# Editing a minibinder against acylphosphatase-1

Target, acylphosphatase-1: MAGSEGLMSVDYEVSGRVQGVFFRKYTQSEAKRLGLVGWVRNTSHGTVQGQAQGPAARVRELQEWLRKIGSPQSRISRAEFTNEKEIAALEHTDFQIRK

Starting binder, 77 residues: GLGSEFYVPLSEEHRKALIKAFNEIEDKVSDFKEFIRLAFEYARDYAEKHGLSNLVEKLPLKEDNIVDFMSYLNSVQ

Predicted starting complex, target first:
Amino acid sequence: MAGSEGLMSVDYEVSGRVQGVFFRKYTQSEAKRLGLVGWVRNTSHGTVQGQAQGPAARVRELQEWLRKIGSPQSRISRAEFTNEKEIAALEHTDFQIRK
Amino acid sequence: GLGSEFYVPLSEEHRKALIKAFNEIEDKVSDFKEFIRLAFEYARDYAEKHGLSNLVEKLPLKEDNIVDFMSYLNSVQ
């Protein structure tokens, strides 16, 4: 693979006390700070899910944030990551909260 | 476990309505204290309107337990 800073895409789902604690807003803010694109939403079963894309090192930073930090009032029980892959181009232009 | 203090079986209809309302309130406000206040007021009014006396009298819902209540509602799907 060329370079360690290739573009990466990951899907995520976070469980715990993650709805009603502004988790989506803080995820958006952290992703934007890291220069990542993608989206985040609340699910009907009490989790927060989404997708993040960008330089691999920055995606890994967001993954650690989702595992260990979250929003101030959140309590993260589990962060699951799927579809981790290198991508040729970003598939989003910003980082949006979805309904 | 999570939500054990909320020994209040709610119909699926009521559970979904409350979860939907809480998410809508979260989307409209930017402050956690404002969210807690509005979510609590909504849940109290909802419980009163629908005769859910155990949420109002027995348990009762309060601002300091509304997020735990929301977590409970999501956990019992």
């Amino acid at each position: 693979m060329a370079g360690s800073e290739g573009l990466m895409s990951v899907d995520y789902e976070v469980s715990g006390r993650v709805q009603g604690v502004f988790f989506r807003k803080y995820t958006q803010s952290e992703a934007k700070r890291l220069g990542l694109v993608g989206w985040v939403r609340n699910t009907s079963h009490g989790t927060v899910q989404g997708q993040a894309q960008g330089p691999a090192a920055r995606v890994r930073e967001l993954q650690e944030w989702l595992r260990k930090i979250g929003s101030p009032q959140s309590r993260i029980s589990r962060a699951e990551f799927t579809n981790e892959k290198e991508i040729a181009a970003l598939e989003h232009t910003d980082f949006q909260i979805r309904k | 476990g999570l939500g054990s203090e909320f020994y209040v079986p709610l119909s699926e209809e009521h559970r979904k309505a409350l979860i939907k309302a809480f998410n809508e309130i979260e989307d409209k406000v930017s402050d956690f204290k404002e969210f807690i206040r509005l979510a609590f007021e909504y849940a109290r009014d909802y419980a009163e309107k629908h005769g859910l006396s155990n949420l109002v009298e027995k348990l009762p819902l309060k601002e300091d337990n509304i997020v735990d209540f929301m977590s409970y509602l999501n956990s019992v799907q």

The site centered on a target loop carrying Arg17, Gln19, Gly20, Val21 and Phe22, which led into a helix bearing Arg24. The target's Asn42 to Gly46 stretch and Gln73 lay alongside. The binder faced this surface mainly with its second, third and fifth helices. All structures and binding outcomes here were computed, and none was measured.

Round 1. The edit was aspartate 31 to glutamate, in a binder loop that only grazed the target's Phe22. On this prediction, it would make binding much weaker, so it was discarded. No reliable bound structure emerged, and the faint original contact did not explain so large a loss.

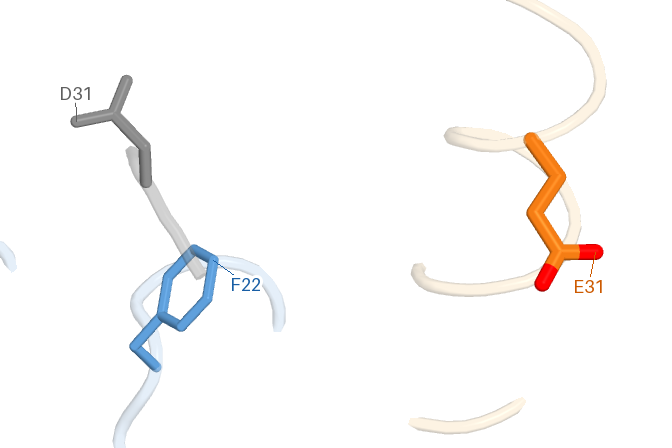
Aspartate 31 to glutamate near target Phe22, overlaid on the earlier pose, with the old side chain gray, the new orange and the target blue. Only one of the repeated predictions is pictured each time, with dashes for its possible hydrogen bonds; the description keeps to bonds found in a majority of the models.

Round 2. The edits were lysine 28 to arginine and methionine 70 to glutamine. Lys28 had no lasting contact, while Met70, in the fifth helix, rested against the target's Gln19 and Gly20. The pair likely made a looser binder than the running best and was dropped. Arg28 found no partner and Gln70 kept only Gln19, although the binder's Glu26 gained a hydrogen bond to target Asn42. Losing nonpolar cover over Gly20 was a plausible cost.

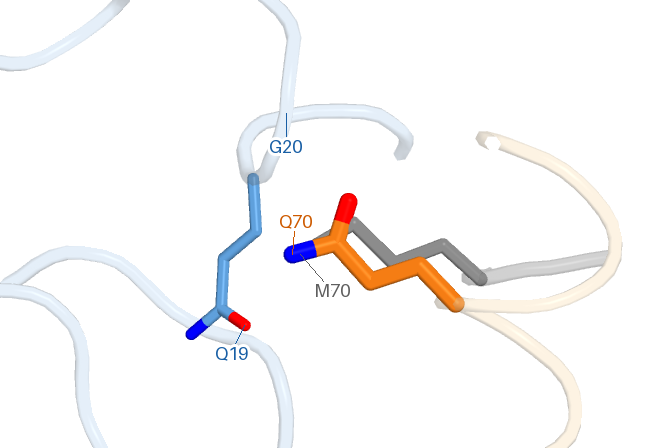
Methionine 70 to glutamine beside target Gln19 and Gly20.

Round 3. The edits were asparagine 23 to glutamine, serine 30 to glycine and serine 71 to threonine. Asn23, in the second helix, had hydrogen-bonded to target Asn42; Ser30 had brushed target Phe22 and Lys25, and Ser71 target Arg17. Together they strengthened the predicted interaction, and all three entered the running best. Gln23 now hydrogen-bonded to target Gln19, while the other two remained marginal. Glutamine's longer reach may have helped, but no edit could be credited alone.

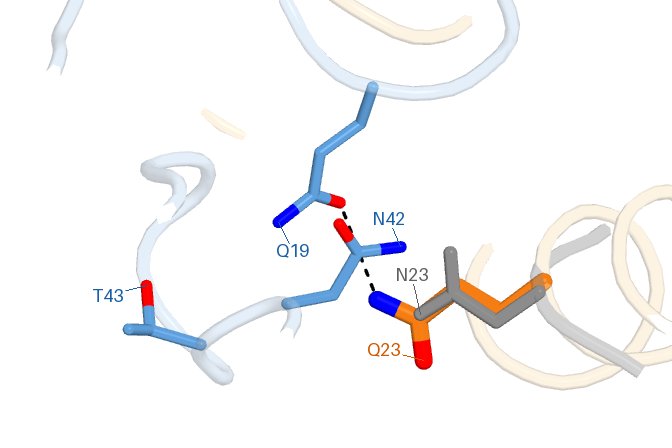
Asparagine 23 to glutamine among target Gln19, Asn42 and Thr43.

Round 4. Methionine 70 to glutamine was tried alone, again replacing the side chain over target Gln19 and Gly20. The model suggested that it greatly hindered recognition, and Met70 stayed. The variant could not be placed with confidence. Glycine leaves its backbone exposed for close packing, which a polar amide probably supplied less well than methionine.

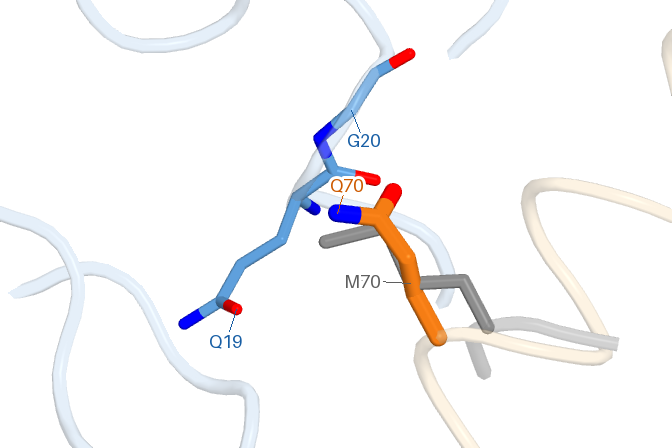
Methionine 70 to glutamine with target Gln19 and Gly20.

Round 5. The edits were glycine 1 to glutamine, glycine 3 to proline and methionine 70 to glutamine. Of the three, only Met70 had touched the target, at Gln19 and Gly20. The variant was predicted to bind far worse and was dropped. The new N-terminal residues made no stable contact, and Gln70 again missed Gly20. Given round 4, the glutamine was the likely cause.

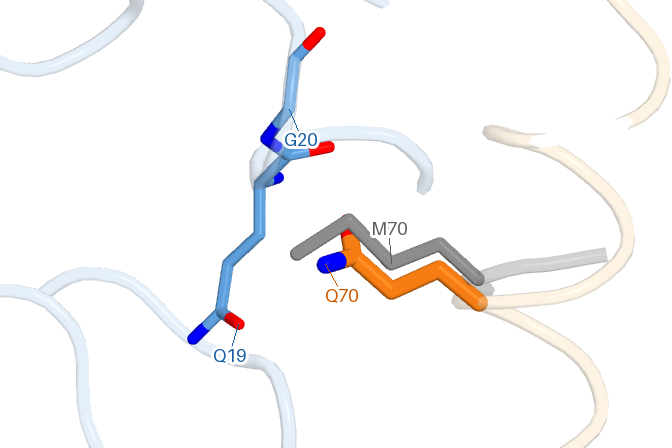
Methionine 70 to glutamine next to target Gln19 and Gly20.

Round 6. The edit was serine 53 to threonine, in a binder loop away from the target. It was about binding-neutral in the prediction and was not kept. Thr53 also made no contact, so its extra methyl group presumably had little to act on.

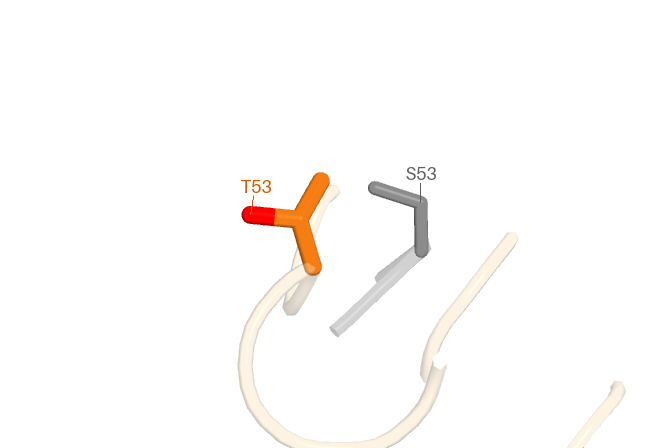
Serine 53 to threonine, with no target residue close enough to draw.

Round 7. The edits were glutamate 26 to asparagine and phenylalanine 32 to histidine. Glu26, in the second helix, had packed against the target loop, hydrogen-bonded to its backbone and formed a salt bridge with target Arg24. Phe32, in the third, had lain against target Val21, Phe22 and Gln73. On this prediction, the pair would make binding much weaker, and both were rejected. No dependable complex was obtained. Asparagine lacks glutamate's charge and reach, and histidine is more polar than phenylalanine, so either could have been responsible.

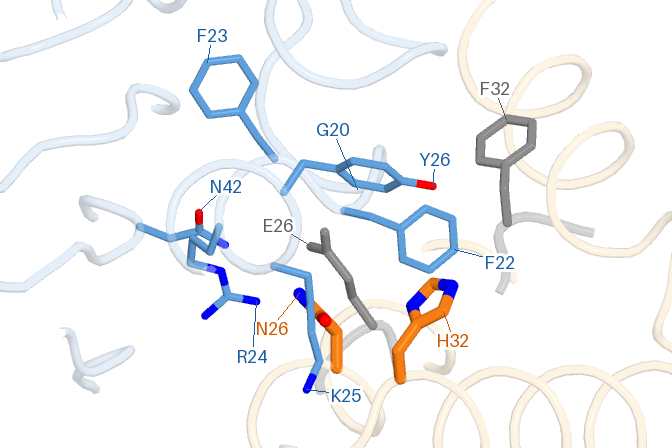
Glutamate 26 to asparagine and phenylalanine 32 to histidine, with target residues including Gly20, Phe22, Arg24 and Asn42.

Round 8. The edit was proline 60 to glycine, at a binder loop position with no persistent target contact. It likely made a tighter binder and joined the running best. Gly60 stayed off the target too, leaving the gain unexplained by contacts. A more flexible loop might have let the helices settle differently.

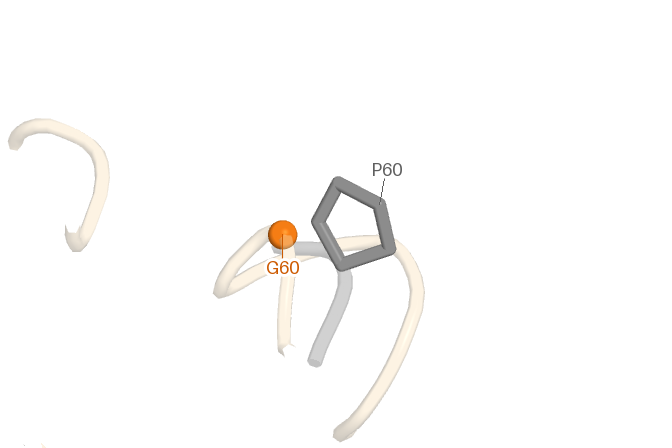
Proline 60 to glycine, with no target residue near enough to show.

Round 9. The edits were aspartate 31 to asparagine and phenylalanine 32 to tryptophan. Asp31 had skimmed target Phe22, and Phe32 had packed against Val21, Phe22 and Gln73. The pair greatly weakened the modelled interaction and was set aside. Asn31 still skimmed Phe22, and the binder's Val29 gained packing there, but Trp32 lost Val21. The larger ring may have fitted poorly, though round 1 had shown that position 31 was sensitive too.

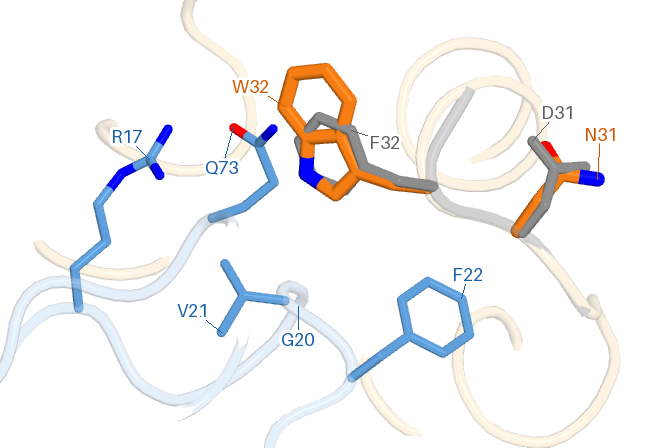
Phenylalanine 32 to tryptophan and aspartate 31 to asparagine, with target Val21, Phe22 and Gln73 among the residues drawn.

Round 10. The edits were glutamine 23 to phenylalanine and glutamate 26 to methionine. Gln23 had hydrogen-bonded to target Gln19, while Glu26 had engaged Arg24 and the backbone of Gly20, Val21 and Phe22. The model suggested that the pair severely hindered recognition, and neither was kept. It gave no trustworthy pose. Nonpolar replacements probably left these polar target groups without partners.

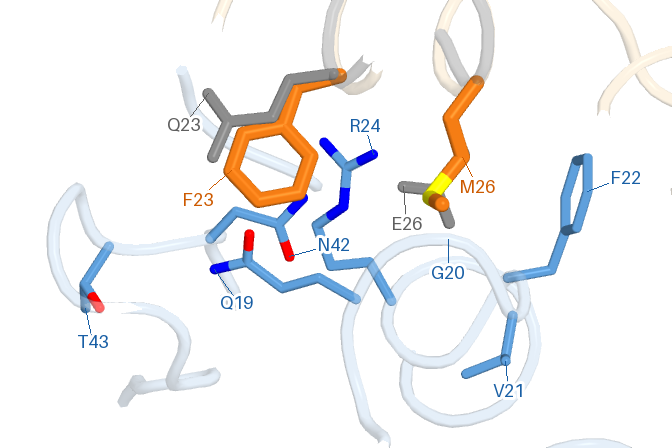
Glutamate 26 to methionine and glutamine 23 to phenylalanine, overlaid on the earlier pose near target Gln19 to Phe22, Arg24 and Asn42.

Round 11. The edits were glutamate 13 to lysine and asparagine 54 to tyrosine, in the second and fourth helices, both clear of the target. The variant showed no real gain or loss in predicted binding, so the running best stood. Neither new residue engaged the target, which probably explained why even a charge reversal was tolerated.

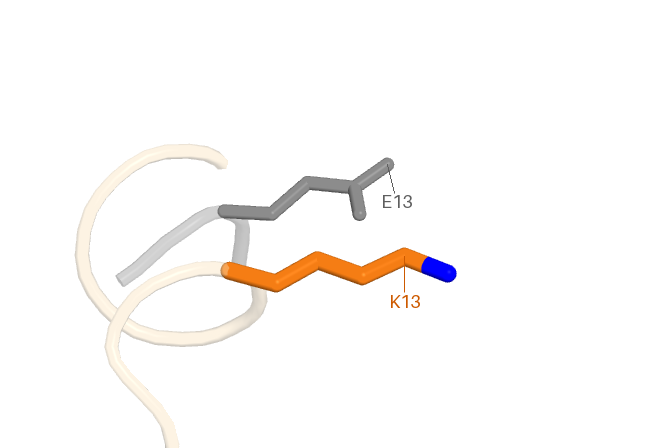
Glutamate 13 to lysine, with no target residue within drawing range.

Round 12. The edits were glutamine 23 to lysine and aspartate 27 to serine. Gln23 had bonded to target Gln19, and Asp27 had formed a salt bridge with target Arg24. The pair was a large loss for predicted binding and was discarded. Lys23 only brushed target Gln19 and Ser44, and Ser27 had no steady partner. The binder's Glu26 also lost its Gly20 packing and its backbone bonds to Val21 and Phe22, suggesting that its neighbors helped hold it in place.

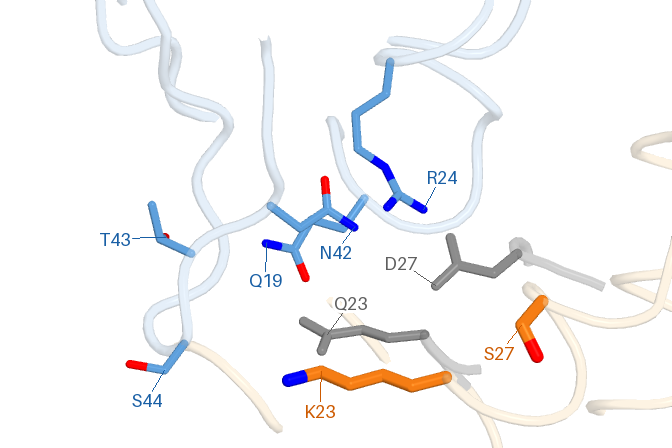
Glutamine 23 to lysine and aspartate 27 to serine near target Gln19, Arg24 and Asn42 to Ser44.

Round 13. The edit was glutamate 26 to aspartate, shortening the side chain that held target Arg24 and three backbone positions. On this prediction, it would make binding weaker, so Glu26 stayed. Asp26 kept the salt bridge and bonded to target Asn42, but retained only the Gly20 backbone bond. The binder's Phe35 lost Phe22 and Met70 lost Gly20, although Val29 gained Phe22. Charge alone was apparently insufficient without glutamate's reach.

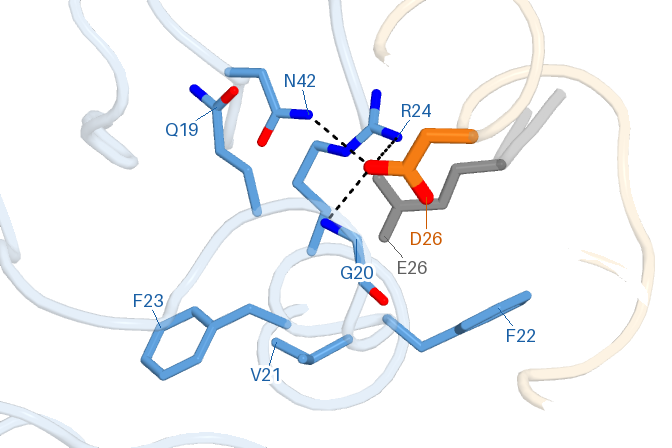
Glutamate 26 to aspartate beside target Gln19 to Arg24 and Asn42.

Round 14. The edits were tyrosine 7 to asparagine and methionine 70 to phenylalanine. Tyr7 had sat in a loop off the interface, and Met70 had covered target Gln19 and Gly20. The pair likely made a tighter binder and became the running best. Asn7 made no contact, while Phe70 kept both partners. A flat ring may have suited the exposed glycine backbone, though the two edits were never separated.

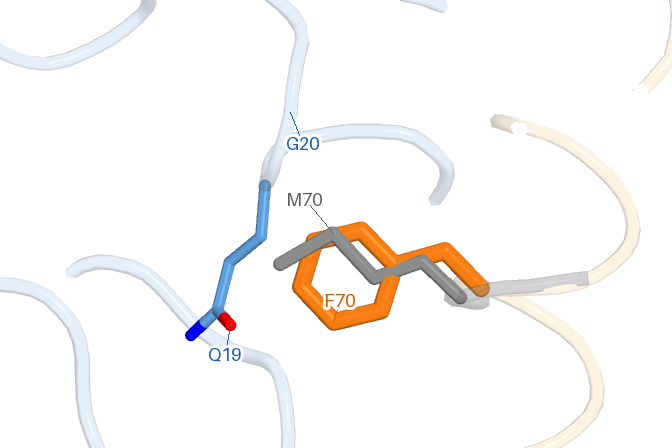
Methionine 70 to phenylalanine against target Gln19 and Gly20.

Round 15. The edits were serine 53 to threonine, off the interface, and phenylalanine 70 to glutamine, replacing the ring over target Gln19 and Gly20. They sharply weakened the predicted interaction and were rejected. No convincing bound arrangement was found. Since Thr53 had been about neutral alone, Gln70 was the probable cause.

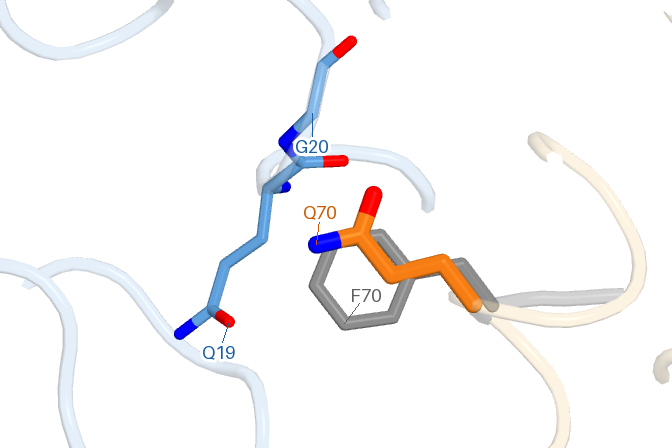
Phenylalanine 70 to glutamine beside target Gln19 and Gly20.

Round 16. The edit was proline 9 to lysine, in a binder loop that did not engage the target. The model suggested little effect on recognition, and Pro9 stayed. Lys9 found no partner either, so its charge was presumably too remote to matter.

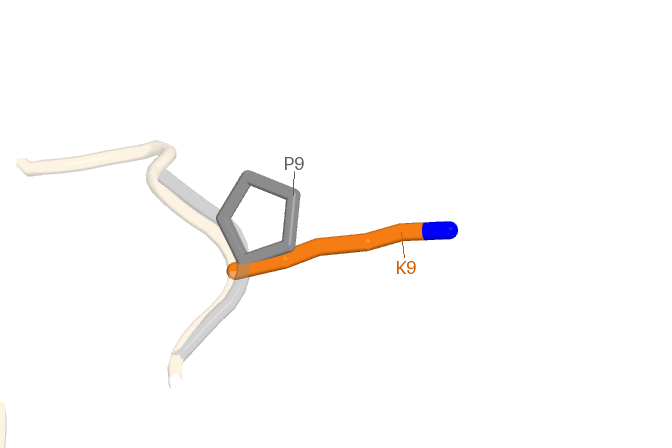
Proline 9 to lysine, with no target residue nearby to draw.

Round 17. The edits were phenylalanine 35 to tryptophan and phenylalanine 70 to threonine. Phe35, in the third helix, had packed against target Gly20 and Phe22, and Phe70 against Gln19 and Gly20. The variant was predicted to bind much worse and was dropped. Its placement was uncertain. Tryptophan may have crowded the loop, or threonine may have left it uncovered.

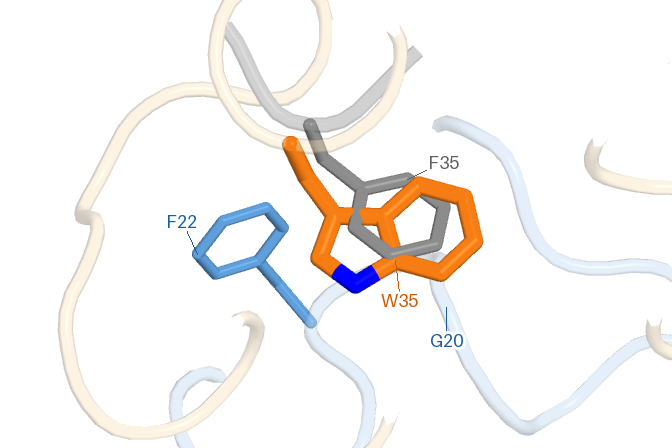
Phenylalanine 35 to tryptophan near target Gly20 and Phe22.

The best design overall came from round 14 and carried Asn7, Gln23, Gly30, Gly60, Phe70 and Thr71. It was predicted to bind far better than the start, with a confidently modelled interface.

Final binder: GLGSEFNVPLSEEHRKALIKAFQEIEDKVGDFKEFIRLAFEYARDYAEKHGLSNLVEKLGLKEDNIVDFFTYLNSVQ

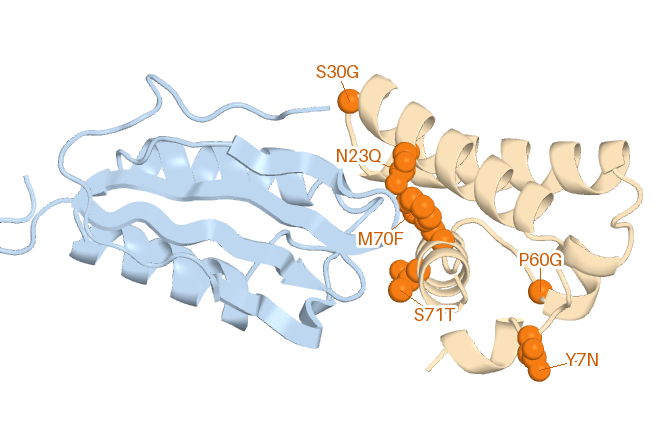
The final complex, with the target pale blue, the binder pale orange and side chains differing from the start as orange spheres.

The predictions favored a binder that gripped the target's Gln19 to Phe22 loop with both polar and nonpolar groups. Binder position 26 needed glutamate, long enough to reach the loop backbone while pairing with target Arg24. Asp27 shared that arginine, and Gln23 bonded to target Gln19 and the Thr43 backbone. Phenylalanines at binder positions 32, 35 and 70 covered the loop, with methionine also workable at 70. The binder's Val67 and Asp68 met target Arg17, and Asn74 packed against target His45 and Gly46, though these three were never varied.

The predictions argued against glutamine at 70, aspartate at 26 and glutamate at 31, each of which was tested alone. Less directly, they discouraged resizing the rings at 32 and 35, putting threonine at 70, or replacing the polar partners at 23, 26 and 27 with side chains unable to make the same bonds.